The target is a DUF1806 family protein from Bacillaceae: MKPIQIEKVQEILETFENKDLYFHLETTSGAYAAQDKDKLAVGAYIRNGSIKFTNVKMAGSGPFRVGFKLNEGWMYAEGLTDYQLDDGRLLMAGHDSSGRLAVAVQLSYTPFD

The starting antibody Fv, with VH and VL each numbered sequentially: VH: EVQLVESGGGLVQPGRSLRLSCAASGFEVDNANMHWARQVPGKGLEWVSGIRRSRGTTEYADSVKGRFAMSRDNAKNSLYLEMNSLRTEDTALYYCAKAEINLKPDLTKFLAVWGQGTTVTVSS VL: DIQMTQSPSSLSASVGDRVTITCRASQSIDNSLSWYQQKPGKAPKLLINSASILQSGVPPWFSGSGSGTDFTLTISSLQPEDFATYYCQQSDGYPYTFGQGTKVEIK

Modelled complex:
């Protein structure tokens, strides 16, 4: 994982515009890392979802947010700090104060698994 | 096959204007990052300008910024370079180029296909 | 602007020689470096992208190496068709910039 350089990641994201893609969108509170807290473990996940976006914009100065314009709406993720390209797949991620993964977005031309 | 053919070069006086064209075939110009580069006779290559596929965002070398304007015409599958307030130092062979990218391990960009060039001479 | 310094400016070599051309960037460009070959009266031809990746159809005696600021183009056994001028180019940031070129001449 590398720290997000907003112009570089924006250019990478633009290469995925108007493509039929698989994606992950994941959020979690990280409540398991702090067992003595009275917090519910909460998460929301889309795994191997289908997406095709016409426009993408990354914004912020750290942590970053990304918005994807869909046909009938938008998809957003916030709290992003790091990215990785691996075999043509893009991972963007952010971590909570405990260092646990709190948000992740992945884009791929092929199904995950 | 991908081909690029430049045209519109010629002899022009300083302070005047000229428009270069680049006719593309084998791909659509609005689906690629496109660039102009130039080469002064007996000297090396200089990047001049680029237009990104997405949203048509343009970038220019400092030496031409404010004087040159790059554009594309998707219906004619062509690129243009409008060169205003020409100077003798703009004398060069001008190339049109199609960029490609590599995403492994990270984003890199390169000028994969070049045209033959068109000569611009700025002289009184 | 990122400055690219290419060395040497020219060299003379014989068929079969190992030729090494270097390119140095004024700041890190990671692997955003390409190599072009240009013969007289012809457009540049891309040889290598991403510092080390050969383009399709480029002979196997060409190779590229390096990362960060220091890059090398190697011709392991120079052929008659390889006498040309070679340019490196960075594409890490605008404006894109080229090295001044290296002319490889017949000895």

All structures and binding effects here are computational predictions that await experimental testing.

The first variant has isoleucine in place of VH Arg53 and lysine in place of VH Ile101, and is predicted to destabilize the complex severely. In the starting design, Arg53 hydrogen-bonds to the backbone of target Glu14, and Ile101 rests against target Thr15. Isoleucine has no side-chain donor, and lysine brings charge to a packing site. Either could matter, but the variant cannot be placed reliably. The starting design remains the current lead.

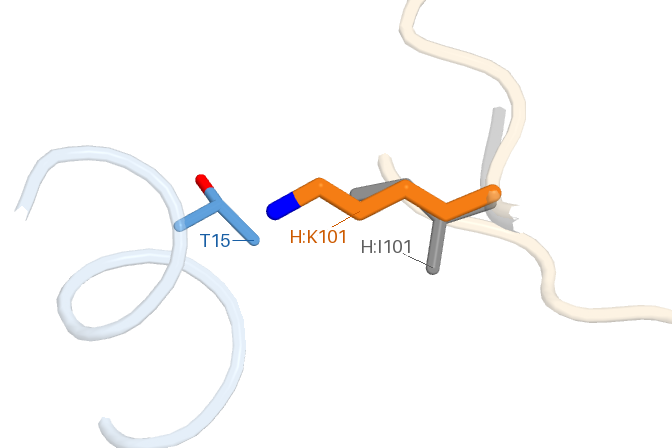
Lysine in place of VH Ile101 near target Thr15, overlaid on the earlier pose, with the old side chain gray, the new one orange and the target blue. In every panel, a dashed line is a polar contact in that particular model; only those that persist from model to model count as bonds in the text.

Tryptophan in place of VH Leu107 gives a predicted loss. This leucine in CDR-H3 lies against Glu11 and Ile12 of a target helix. The variant's pose is uncertain, but the broad indole ring may fit that space poorly. Leucine stays.

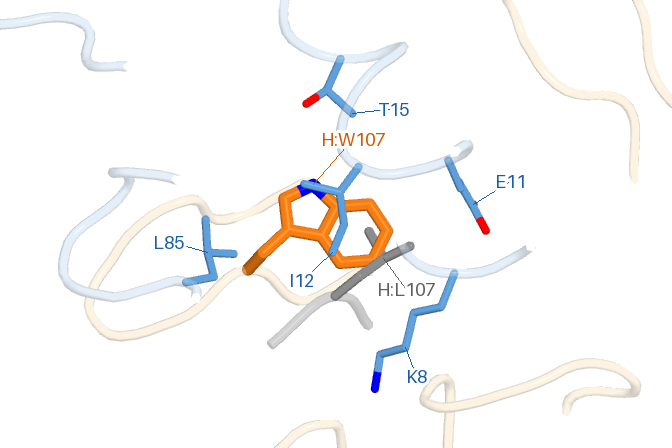
Tryptophan in place of VH Leu107, with target Lys8, Glu11, Ile12, Thr15 and Leu85.

With tyrosine in place of VH Arg53 and serine in place of VH Arg55, predicted binding is much weaker. Arg55 normally forms salt bridges with target Glu14 and Glu17 and a hydrogen bond with target Asn55. No dependable pose emerges, though removing two positive charges from CDR-H2 beside an acidic patch is a plausible cause. Both arginines are retained.

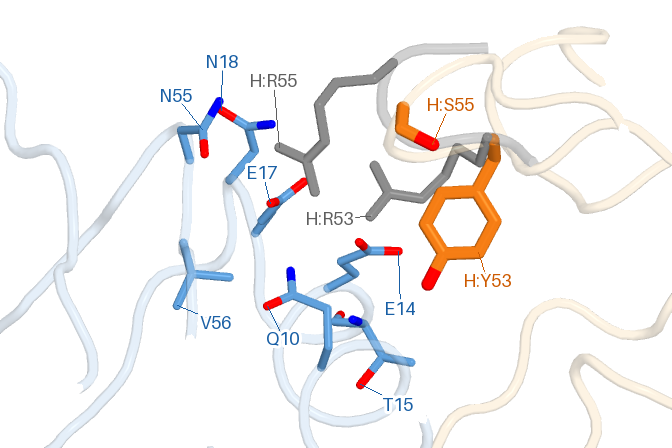
Tyrosine in place of VH Arg53 and serine in place of VH Arg55, overlaid on the earlier pose near target Glu14, Glu17 and Asn55.

A variant with tyrosine in place of VH Leu103 scores far below the current lead. Leucine makes a nonpolar contact with target Leu85, which a longer, rigid side chain with a polar tip may be unable to reproduce. The new contacts are unresolved, and the mutation is dropped.

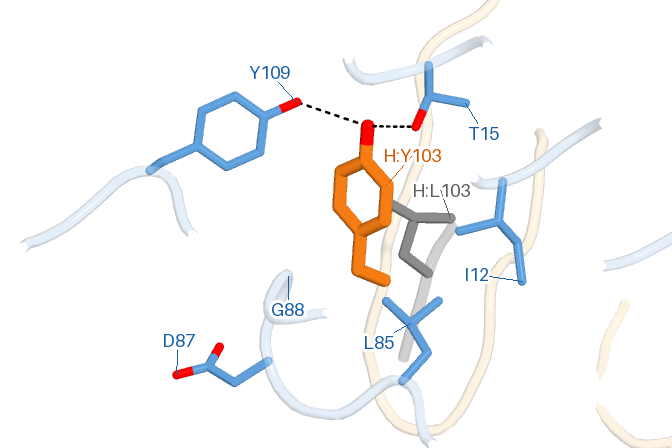
Tyrosine in place of VH Leu103, with nearby target residues including Leu85, Asp87 and Gly88.

Alanine in place of VH Ser54, together with serine in place of VH Pro105, brings a large predicted loss. Ser54 touches target Glu14 and hydrogen-bonds to target Glu17, whereas Pro105 only grazes target Leu85. One mutation removes a hydroxyl and the other frees the CDR-H3 backbone. The pose is uncertain and the effects cannot be separated here; neither mutation is kept.

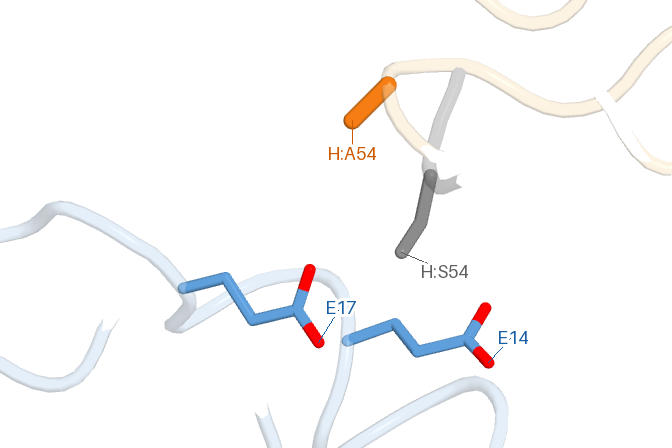
Alanine in place of VH Ser54, overlaid on the earlier pose beside target Glu14 and Glu17.

The next variant carries histidine in place of VH Ile101 and phenylalanine in place of VH Asp106, and the modelled interaction gets weaker. Asp106 forms salt bridges with target Lys2 and Lys8 and a hydrogen bond with target Tyr83, none of which a phenyl ring can supply. Histidine may also alter the contact with target Thr15, but there is no reliable pose to judge from. The current lead is unchanged.

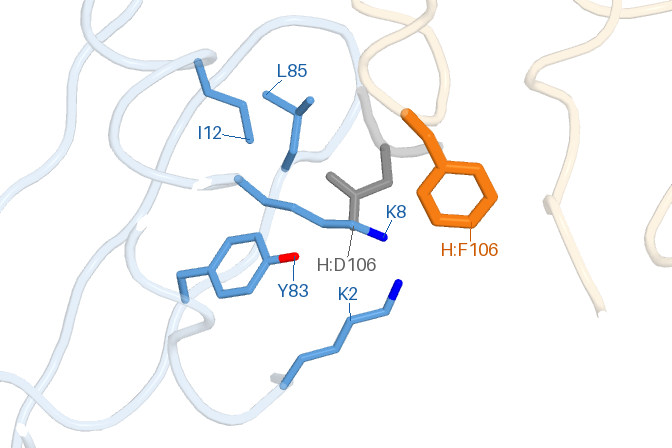
Phenylalanine in place of VH Asp106, with target Lys2, Lys8, Ile12, Tyr83 and Leu85.

Lysine in place of VH Thr57, combined with arginine in place of VL Tyr94, is predicted to stabilize the complex. Neither original residue contacts the target consistently. Lys57 now forms a salt bridge with target Glu7, while Arg94 finds no stable partner in this model. Added positive charge probably suits the glutamate-rich helix, although neither mutation is tested alone. This variant becomes the current lead.

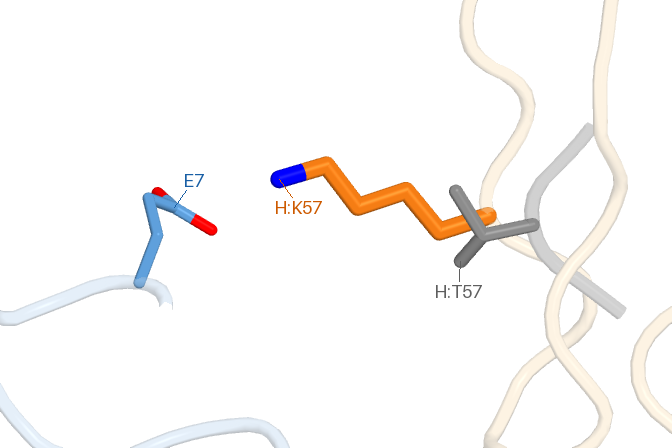
Lysine in place of VH Thr57, with target Glu7.

On that background, tyrosine in place of VH Ile101 yields a predicted gain. Both side chains lie against target Thr15, so the contacts alone do not explain the difference; the flat ring may cover the surface more fully. Tyr101 is carried forward.

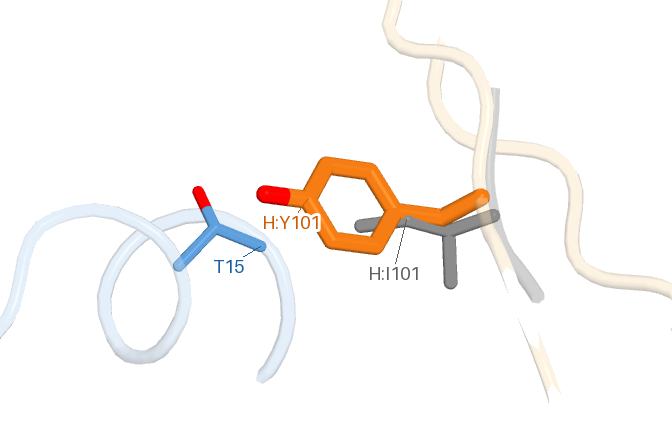
Tyrosine in place of VH Ile101, with target Thr15.

With threonine in place of VH Pro105, the modelled interaction gets much weaker, and the pose becomes unreliable. Proline's marginal contact with target Leu85 hardly accounts for this. More likely, its ring holds CDR-H3 in a shape that presents neighboring side chains to the target, which could also explain the loss in the variant containing Ser105. Proline stays.

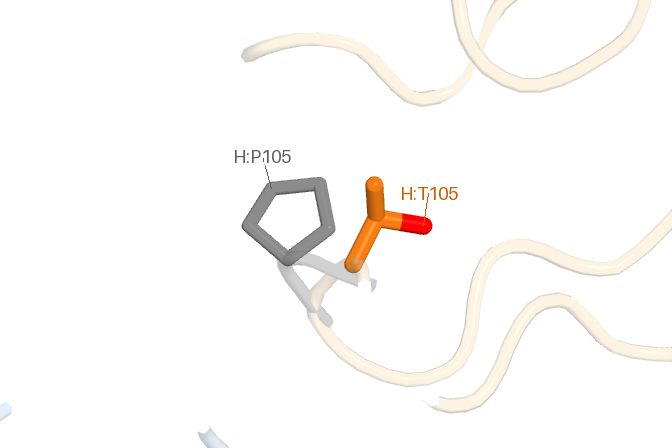
Threonine in place of VH Pro105, with no target residue near enough to show.

Histidine in place of VH Arg55, paired with methionine in place of VH Pro105, scores far below the current lead. There, Arg55 hydrogen-bonds to target Asn55. Histidine is shorter and mostly neutral, but losing the proline could be damaging enough by itself. The variant has no trustworthy pose and is set aside.

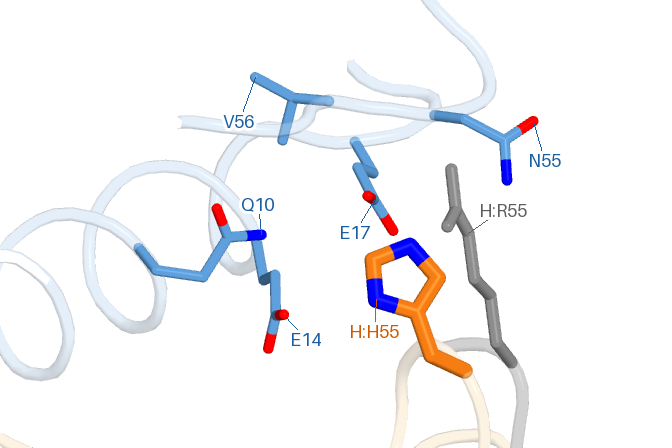
Histidine in place of VH Arg55, with target Gln10, Glu14, Glu17, Asn55 and Val56.

Asparagine in place of VH Arg52 is predicted to destabilize the complex greatly. In the current lead, this arginine forms salt bridges with both Glu11 and Glu14 of the target. Although the new pose is uncertain, a short, neutral amide presumably lacks the reach and charge to replace it. Arg52 is kept.

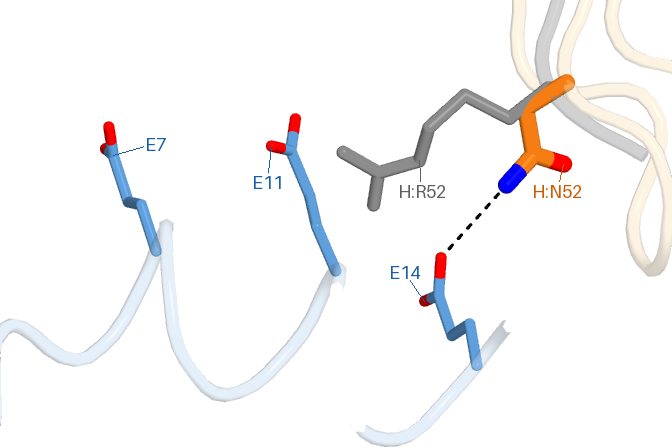
Asparagine in place of VH Arg52, with target Glu7, Glu11 and Glu14.

Predicted binding is weaker with asparagine in place of VH Arg53 and isoleucine in place of VL Tyr96. Asn53 still hydrogen-bonds to target Glu14, but lacks the salt bridge that Arg53 makes to target Glu17 in the current lead. Ile96 loses the tyrosine's faint contact with target Glu11. Nearby, VH Arg55 picks up target Glu17 and VH Tyr101 engages target Glu11, while VH Arg52 loses that glutamate and VH Ser54 loses its contacts. The exchange apparently does not compensate, and both mutations are discarded.

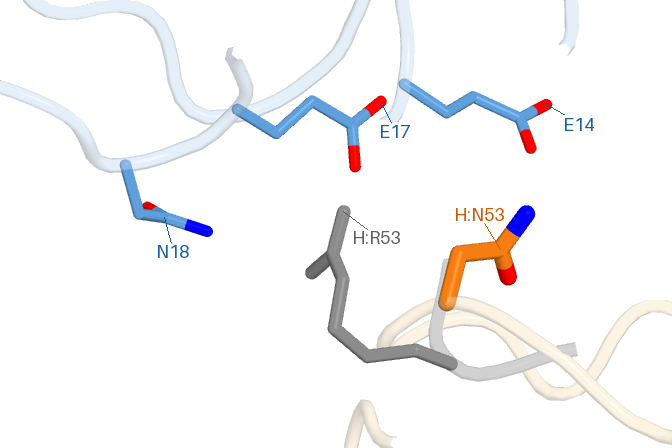
Asparagine in place of VH Arg53, with target Glu14, Glu17 and Asn18.

A variant with alanine in place of VH Ser54 and tyrosine in place of VH Leu107 scores above the current lead. Tyr107 preserves the leucine's contacts with target Lys8 and Ile12, and adds packing and a hydrogen bond to target Glu11. Unlike tryptophan, it offers a narrow ring tipped with a hydroxyl, which may suit this partly polar site. Ala54 still touches target Glu14 but gives up the hydrogen bond to target Glu17, and VH Arg55 gains salt bridges to both. VH Lys104 also gains contact with target Gly88, while VH Asp106 loses its bonds to target Lys8 and Tyr83. Credit cannot be divided between the mutations, but alanine is evidently tolerable here. Both enter the current lead.

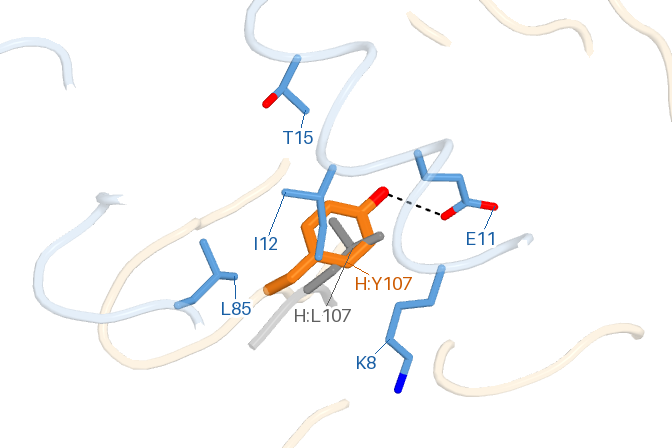
Tyrosine in place of VH Leu107, with target Lys8, Glu11, Ile12, Thr15 and Leu85.

Tyrosine in place of VL Gly93 leaves predicted binding essentially unchanged. Glycine has no lasting target contact, and tyrosine adds a hydrogen bond to target Gln5. Such a bond may merely replace one to water. The mutation is not adopted.

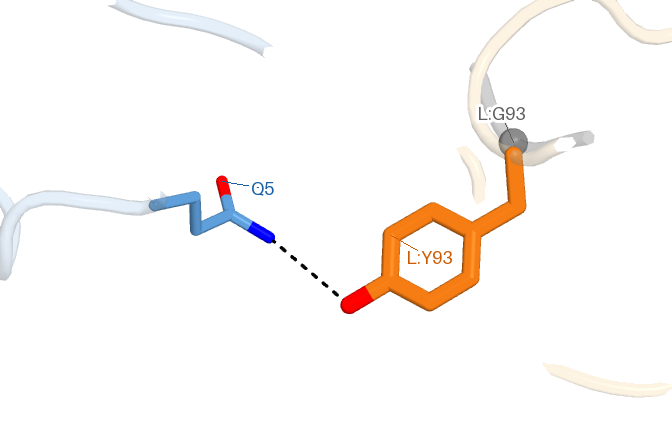
Tyrosine in place of VL Gly93, with target Gln5.

Glutamate in place of VH Pro105, along with tyrosine in place of VL Gly93, produces a large predicted loss. Tyr93 again meets target Gln5, but Glu105 has no persistent partner, and VH Lys104 loses its contacts with target Asp87 and Gly88, including a salt bridge. New hydrogen bonds appear from VH Asn33 and Tyr101 to target Glu11, and between the backbones of VH Leu103 and target Gly88. Since Tyr93 alone is neutral, replacing the proline is the likely cause, perhaps by reshaping CDR-H3. The current lead stands.

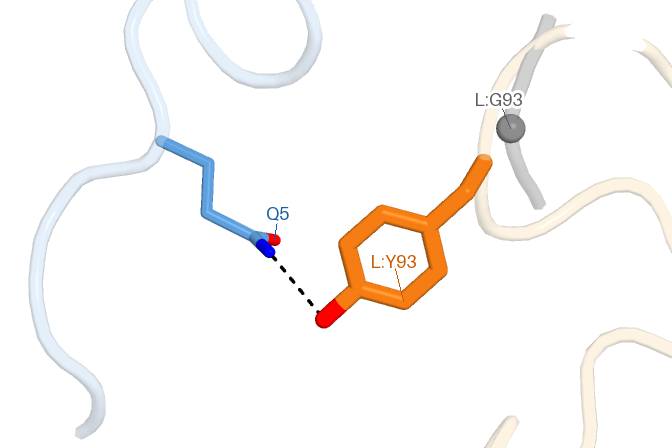
Tyrosine in place of VL Gly93 in the double mutant, with target Gln5.

The best design carries VH Ala54, Lys57, Tyr101 and Tyr107 and VL Arg94. Its predicted binding is much stronger than that of the starting design, and its interface is modelled with moderate confidence.

Its sequence is: VH: EVQLVESGGGLVQPGRSLRLSCAASGFEVDNANMHWARQVPGKGLEWVSGIRRARGKTEYADSVKGRFAMSRDNAKNSLYLEMNSLRTEDTALYYCAKAEYNLKPDYTKFLAVWGQGTTVTVSS VL: DIQMTQSPSSLSASVGDRVTITCRASQSIDNSLSWYQQKPGKAPKLLINSASILQSGVPPWFSGSGSGTDFTLTISSLQPEDFATYYCQQSDGRPYTFGQGTKVEIK

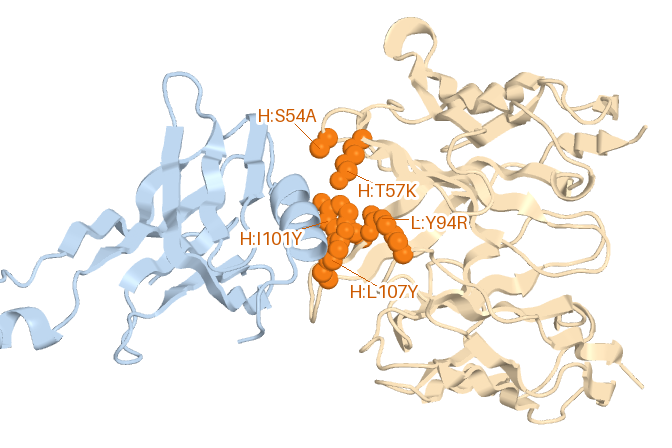
The final complex, with the target pale blue, the binder pale orange and the side chains that differ from the start as orange spheres.

Against this target, the predictions favor long, positively charged side chains facing its acidic row of Glu7, Glu11, Glu14 and Glu17. VH Arg52 has the clearest individual support and reaches the first three in the final model. VH Arg53, Arg55, Lys57 and Lys109 join it, as does VL Arg94, which now pairs with target Glu11. At the edges, VH Lys104 meets target Asp87, VH Asp106 and VL Asp30 meet target Lys2, and VL Asp92 meets target Lys8.

For packing, the models favor tyrosine at VH 101 against target Thr15 and leucine at VH 103, now against target Phe16. Tyrosine at VH 107, covering target Lys8, Glu11 and Ile12, is favored in combination with a small alanine at VH 54. They disfavor neutralizing the CDR-H2 arginines, placing tyrosine at VH 103 or tryptophan at VH 107, and replacing VH Pro105, which appears to matter for loop shape despite having almost no contact with the target.